Designing a nanobody against ribonuclease VapC

The binder covers a surface of ribonuclease VapC, from Cyanobacteriota, formed by helices and an adjoining loop, where acidic side chains lie beside hydrophobic ones. All the structures and outcomes here are predicted, and none is measured.

Target sequence: MLVADTNVLIELFQPTANAEAVQAVWASDQDWHLPGLWIPEFRHILLKYLRSGAILLDEALAILADANAQFAHRTISVNTCECLAIAHRHGFSSYVAEFVLLARQLGCPLLTFDRKLLQLFPDVALKPGS

Starting nanobody sequence: QVQLVESGGGLVQPRGSLRLSCAASGFTVSVYNISWYRQAPGKEREMVSTIRNFNGRTNYSDSVKGRFTISRDNAKNTVYLHMNSLKPEDTAVYYCNALGGEDLPWGQGTQVTVSS

The predicted pose of the binder on its target:
Amino acid sequence: MLVADTNVLIELFQPTANAEAVQAVWASDQDWHLPGLWIPEFRHILLKYLRSGAILLDEALAILADANAQFAHRTISVNTCECLAIAHRHGFSSYVAEFVLLARQLGCPLLTFDRKLLQLFPDVALKPGS
Amino acid sequence: QVQLVESGGGLVQPRGSLRLSCAASGFTVSVYNISWYRQAPGKEREMVSTIRNFNGRTNYSDSVKGRFTISRDNAKNTVYLHMNSLKPEDTAVYYCNALGGEDLPWGQGTQVTVSS
């Protein structure tokens, strides 16, 4: 069981140089959970690919359908007051706080490439391939 | 070494068939989105077909839809382009590449020539 941040999740659908490390985790553990924020974040990442010409609209819509089919039922709510409090304490966005708090709530790792999260939350944050 | 190697090109008569191969080494082909491209003399390289990593969805350009089929064999770490009902307009050098993978340079490609 683990929580994935959106930049890790996207590697399953739009692979980069990080894809081998992410795919190795997926092959060993498919029990991934996400806060509701993953949906608008994932959609915005696909919009960036559309604007750059890396994918076509039909492709982006198919990717969204596949991601929703796999992960919509694995979406979990977190305490919004705690998101604000942790974001204020550490000086980062409350959006990022949702991922950290979900991982703590579930008692499982948070897969992330974010160096600030890896430094601030070594209790839960784990880099793919480390 | 991370690379994709194209093969299977040749000279073929109109309405003929041909199978191109895109063999991957140094990485797992099913992790990435793999596309076939073609480039005729004096023209820009154009996308022909893609097979996606997640669930193996395929798409085709309008010029080849219904005639070409892309497939993946994970055991051989290879992607194929099955070309049927070939036309002189299909004459080009065919390349494969991995979308969003390593910074892969284009390979030498494989020449397909459909006699007129």

Residues are numbered sequentially along each chain, without an antibody numbering scheme. Each trial changes the binder and is compared with the template, the best design so far.

Trial 1. Problem: Binder N59, in CDR2, only grazes target E59. What does N59D do to predicted affinity?

Solution: It lowers it sharply, and the starting design remains the template. The variant has no reliable pose. A new negative charge beside the target's glutamate probably causes repulsion.

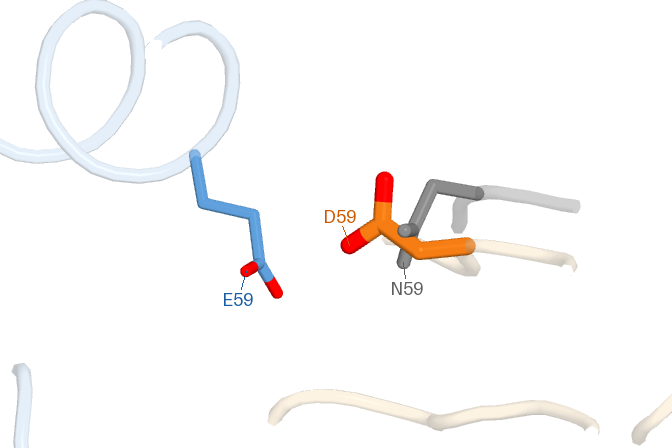
N59D near target E59, with the old side chain in gray, the new one in orange and target residues in blue. The close-ups each come from a single predicted structure, whose polar contacts are dashed; the text follows the consensus of the predictions, so the two can differ.

Trial 2. Problem: Binder R57, in CDR2, rests against target A62 and forms a salt bridge with D66, while binder L99, in CDR3, brushes target P15. With R57L and L99W, is binding predicted to be tighter or looser?

Solution: Much looser, so the template stands. No dependable pose emerges. Leucine cannot form the salt bridge and tryptophan may be too bulky, but their effects cannot be separated.

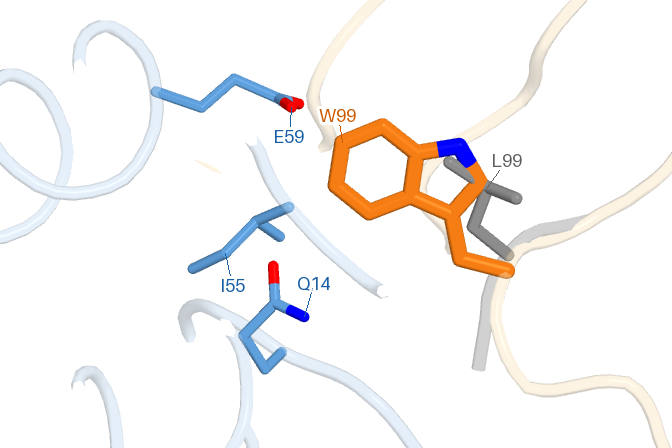
L99W near target Q14, I55 and E59, with the variant overlaid on the earlier design's pose.

Trial 3. Problem: Binder L99 and G101, both in CDR3, lightly touch target P15. With L99P and G101V, is predicted binding increased, decreased or unchanged?

Solution: Increased, and both changes enter the template. Neither new residue makes a lasting target contact, and binder N55 loses its hydrogen bond to target D66, so the contacts do not explain the gain. Proline and valine both restrict backbone motion and may steady the loop.

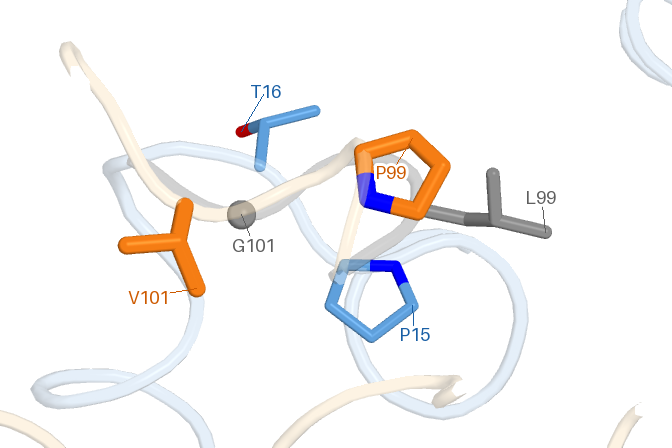
L99P and G101V near target P15 and T16.

Trial 4. Problem: Binder Y32, in CDR1, lies against target P15, A19 and E20. Binder R52, in CDR2, hydrogen-bonds to target Q14 and the F13 backbone, pairs with E59 and touches I63. What is the likely effect of Y32V with R52S?

Solution: Likely a large loss in binding, and neither is kept. The binder cannot be placed with confidence. Both replacements are much shorter, and either could leave a gap in the interface.

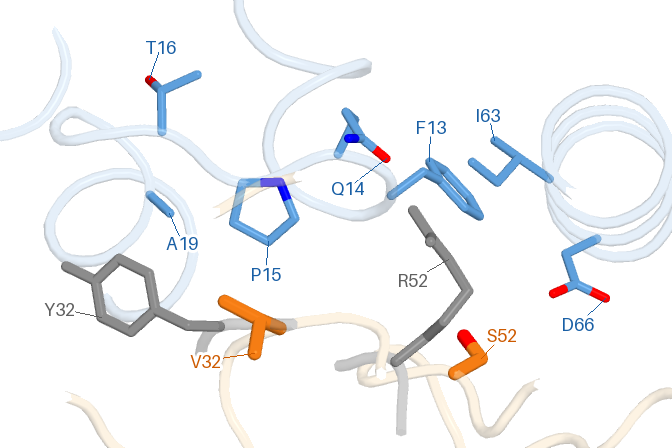
R52S and Y32V near target F13, Q14, P15, A19 and I63.

Trial 5. Problem: Binder V31, in CDR1, sits against target A19, E20 and Q23. What does V31A do to predicted affinity?

Solution: It lowers it greatly, and valine stays. Alanine only skims those residues and P15, although binder G100 gains a backbone hydrogen bond with target A17. Valine's two extra carbons apparently supply useful packing against this helix.

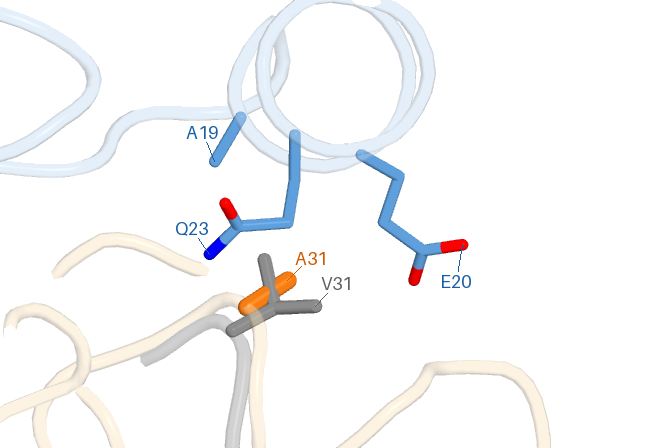
V31A beside target A19, E20 and Q23.

Trial 6. Problem: Binder N53, in CDR2, hydrogen-bonds to the backbone of target L12 and touches P15. Is the N53E variant expected to bind more tightly or more loosely?

Solution: Far more loosely, so it is set aside. The pose shifts and the glutamate rests on target Q23. Binder S35 and Y37 reach target E59 and L56, while binder V31 and Y32 lose packing. A longer, charged side chain that cannot donate a hydrogen bond probably fits this spot poorly.

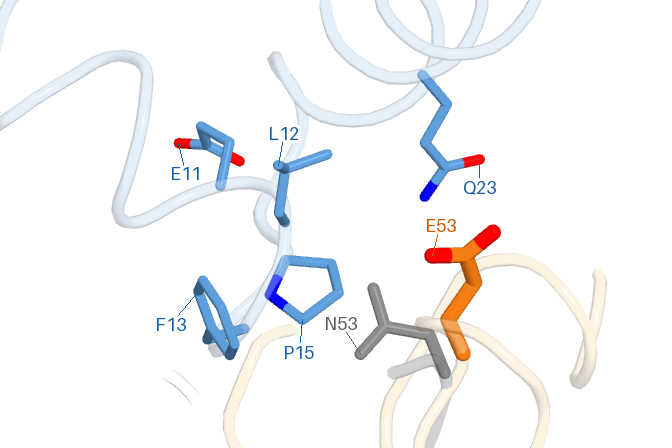
N53E near target E11, L12, F13, P15 and Q23.

Trial 7. Problem: In CDR1, binder F27 grazes target E20, and binder Y32 lies against target P15, A19 and E20. With F27Y and Y32R, is predicted binding increased, decreased or unchanged?

Solution: Greatly decreased, and the template holds. There is no trustworthy pose. Arginine might pair with E20, but it lacks a ring to stack on proline, which could matter more. The change at position 27 may also contribute.

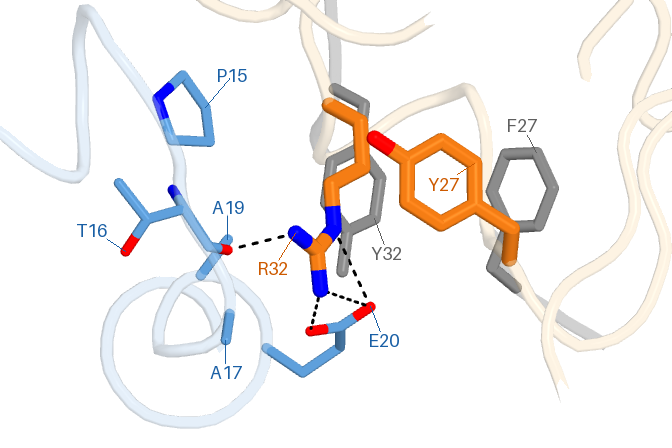
Y32R and F27Y near target P15, A19 and E20.

Trial 8. Problem: Binder D103, in CDR3, has no lasting contact with the target. What is the likely effect of D103G?

Solution: Likely a gain in binding, and it joins the template. Glycine makes no steady contact either, but the pose shifts. Binder V31 trades packing on target A19 and Q23 for a backbone hydrogen bond to Q23, binder Y32 moves from target E20 to T16, and binder Y37 meets target L56. The benefit seems indirect, perhaps from a freer loop or less negative charge near an acidic surface.

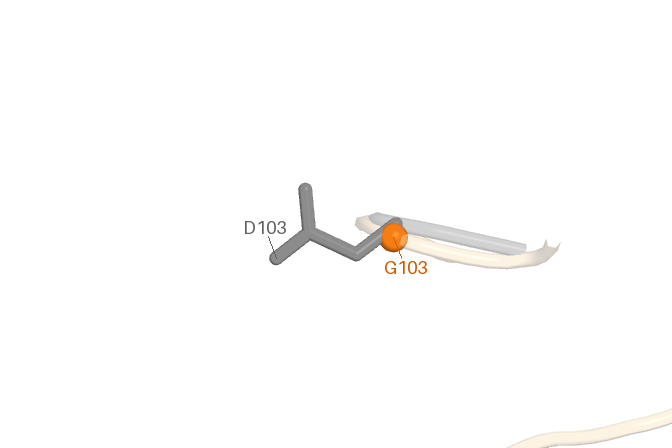
D103G, with the old binder overlaid on the new pose and no target residue close enough to draw.

Trial 9. Problem: Binder N53 now rests on target Q23 and hydrogen-bonds to it. What does N53G do to predicted affinity?

Solution: It raises it, and the change is carried forward. Glycine has no steady contact, but binder F54 now packs against target Q23, binder R52 against target F13, and binder M47 against target D58. Removing the side chain may let its neighbors settle closer, which also fits the poor result with the larger glutamate.

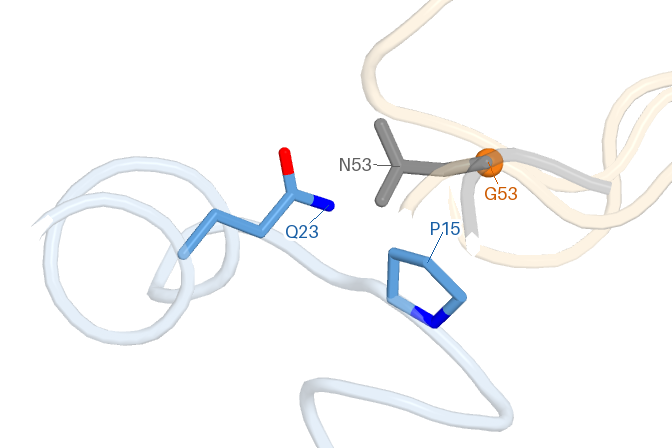
N53G near target P15 and Q23.

Trial 10. Problem: Binder F54, in CDR2, nestles among target L12, F13, Q23, W26 and Q70. Binder G100, in CDR3, skims the target loop from Q14 to A17. With F54W and G100E, is binding predicted to be tighter or looser?

Solution: Much looser, and both are dropped. No reliable pose is found. Tryptophan may overfill the largely hydrophobic pocket, or glutamate may crowd the loop.

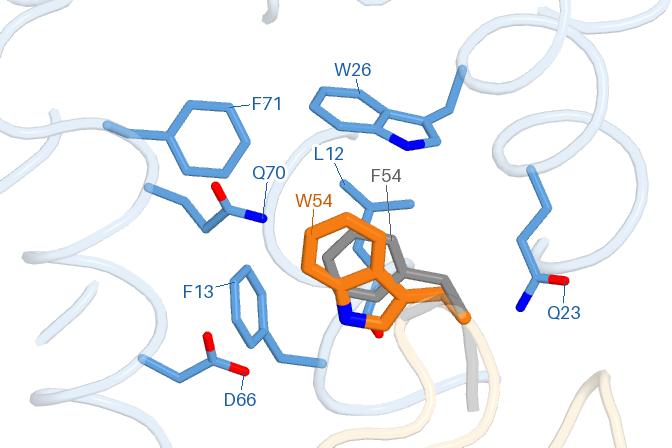
F54W among target L12, F13, Q23, W26 and Q70.

Trial 11. Problem: Binder R52 now lies along target F13 and I63 and forms a salt bridge with D66. With R52N, is predicted binding increased, decreased or unchanged?

Solution: Sharply decreased, so arginine stays. Asparagine hydrogen-bonds to the F13 backbone, but the pose shifts. Despite some new packing elsewhere, binder S35 and Y37 lose their hydrogen bonds to target E59. The position seems to need arginine's reach and charge, which serine also lacks.

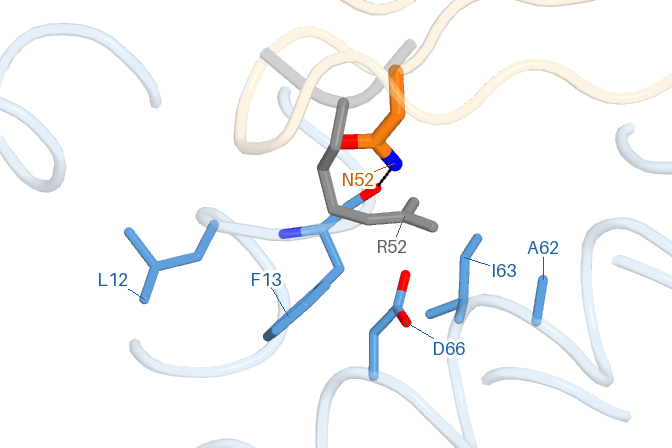
R52N near target F13, I63 and D66.

Trial 12. Problem: In CDR1, binder V31 touches target E20 and bonds through its backbone to Q23, while binder N33 hydrogen-bonds to the backbone of target F13. What is the likely effect of V31Y with N33V?

Solution: Likely a large loss in binding, leaving the template as it is. Tyrosine packs against E20 and Q23, while valine merely brushes F13 and P15. Binder S35 also loses its bond to target E59. Valine's side chain cannot hydrogen-bond, a plausible cause, though tyrosine's bulk may share the blame.

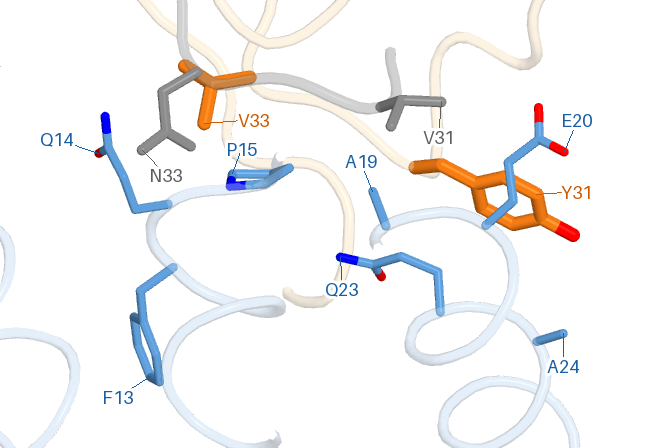
V31Y and N33V near target F13, P15, E20 and Q23.

Trial 13. Problem: Binder Y32 rests on target P15 and T16, and binder N33 bonds to the backbone of target F13. What do Y32S and N33S together do to predicted affinity?

Solution: They lower it greatly, and neither is kept. The pose becomes uncertain. Serine probably offers too little surface at position 32, too little reach at position 33, or both.

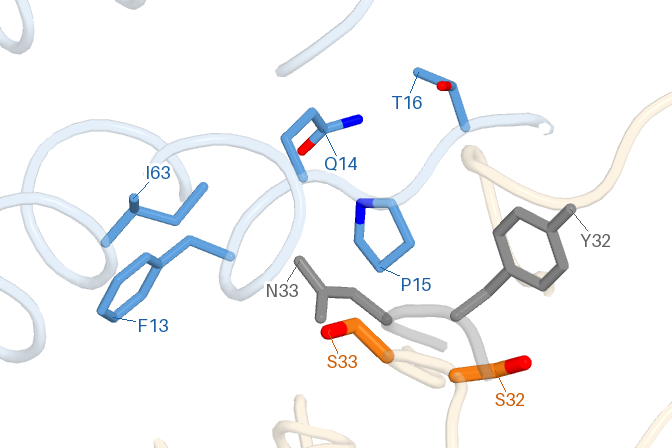
N33S and Y32S near target F13, P15 and T16.

Trial 14. Problem: Binder V31 packs against target E20 and bonds through its backbone to Q23. Is the V31N variant expected to bind more tightly or more loosely?

Solution: More loosely, so valine remains. The backbone bond survives, but the packing on E20 disappears. Taken with the alanine and tyrosine variants, this suggests a preference for a medium-sized nonpolar side chain.

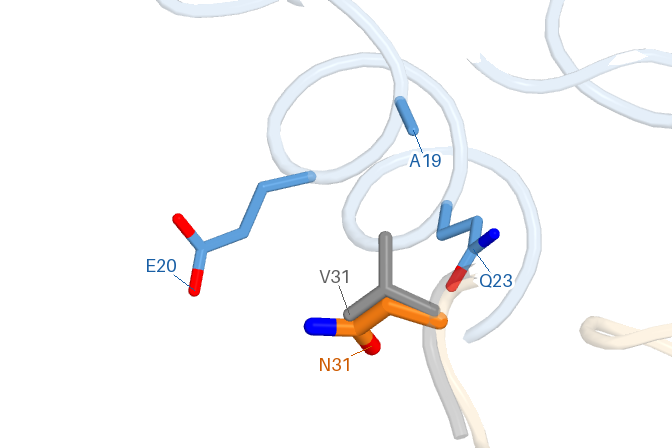
V31N beside target A19, E20 and Q23.

Trial 15. Problem: Binder F54 fills the pocket of target L12, F13, Q23, W26 and Q70, and binder R57 forms a salt bridge with target D66. With F54N and R57G, is predicted binding increased, decreased or unchanged?

Solution: Decreased, and the template stands. Asparagine packs only against L12, and glycine has no steady contact. Binder R52, N59 and P99 each lose a contact too. The emptier pocket and the missing salt bridge could each account for the decline.

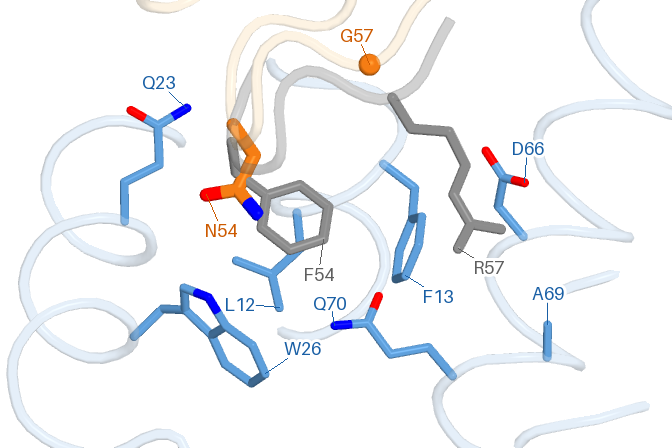
F54N and R57G near target L12, F13, W26, D66 and Q70.

Trial 16. Problem: Binder Y32 lies on target P15 and T16, and binder G100 lightly touches the same loop. What is the likely effect of Y32V with G100A?

Solution: Likely a large loss in binding, and both are discarded. No confident placement emerges. Losing the ring may be responsible, or even a methyl group may be too much at position 100.

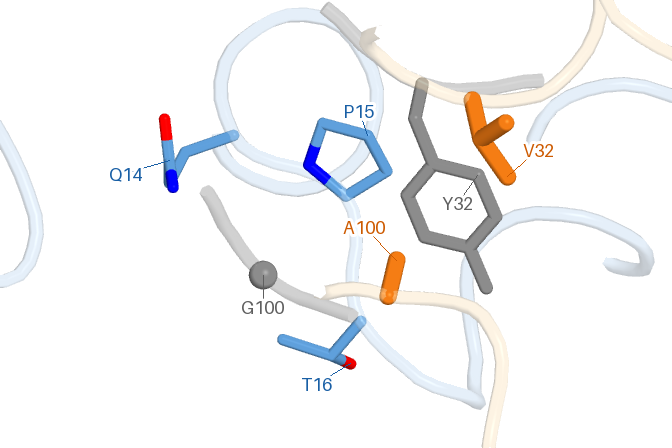
G100A and Y32V near target Q14, P15 and T16.

The best design overall comes from trial 9 and carries N53G, L99P, G101V and D103G. It is predicted to bind far better than the starting design, with a confidently modelled interface.

Final sequence: QVQLVESGGGLVQPRGSLRLSCAASGFTVSVYNISWYRQAPGKEREMVSTIRGFNGRTNYSDSVKGRFTISRDNAKNTVYLHMNSLKPEDTAVYYCNAPGVEGLPWGQGTQVTVSS

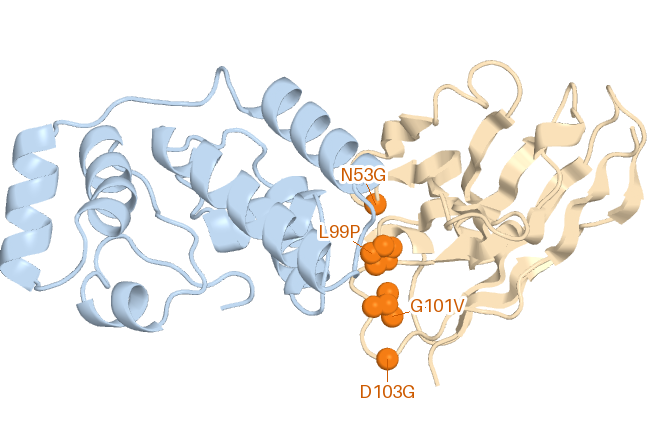
The final complex, with the target in pale blue, the binder in pale orange and side chains that differ from the start as orange spheres.

Against this target, the predictions favor a binder that covers the loop around P15, fills the pocket beside W26 and brings positive charge to D66. Single changes support valine at binder position 31, against target E20, and arginine at 52, spanning target F13, I63 and D66. They also favor glycine at 53 and 103, where the gains seem indirect.

Paired changes give less certain support to a tyrosine ring at binder position 32, asparagine at 33 for the target's F13 backbone, phenylalanine at 54 for the pocket, a second arginine at 57 and glycine at 100. Proline at 99 and valine at 101 are favored as a pair. Binder S35 and Y37 hydrogen-bond to target E59, and binder Y37 and M47 add packing, though none of these is varied. The predictions argue against acidic side chains at binder positions 53 and 59, and against shortening the side chains that supply the main packing and salt bridges.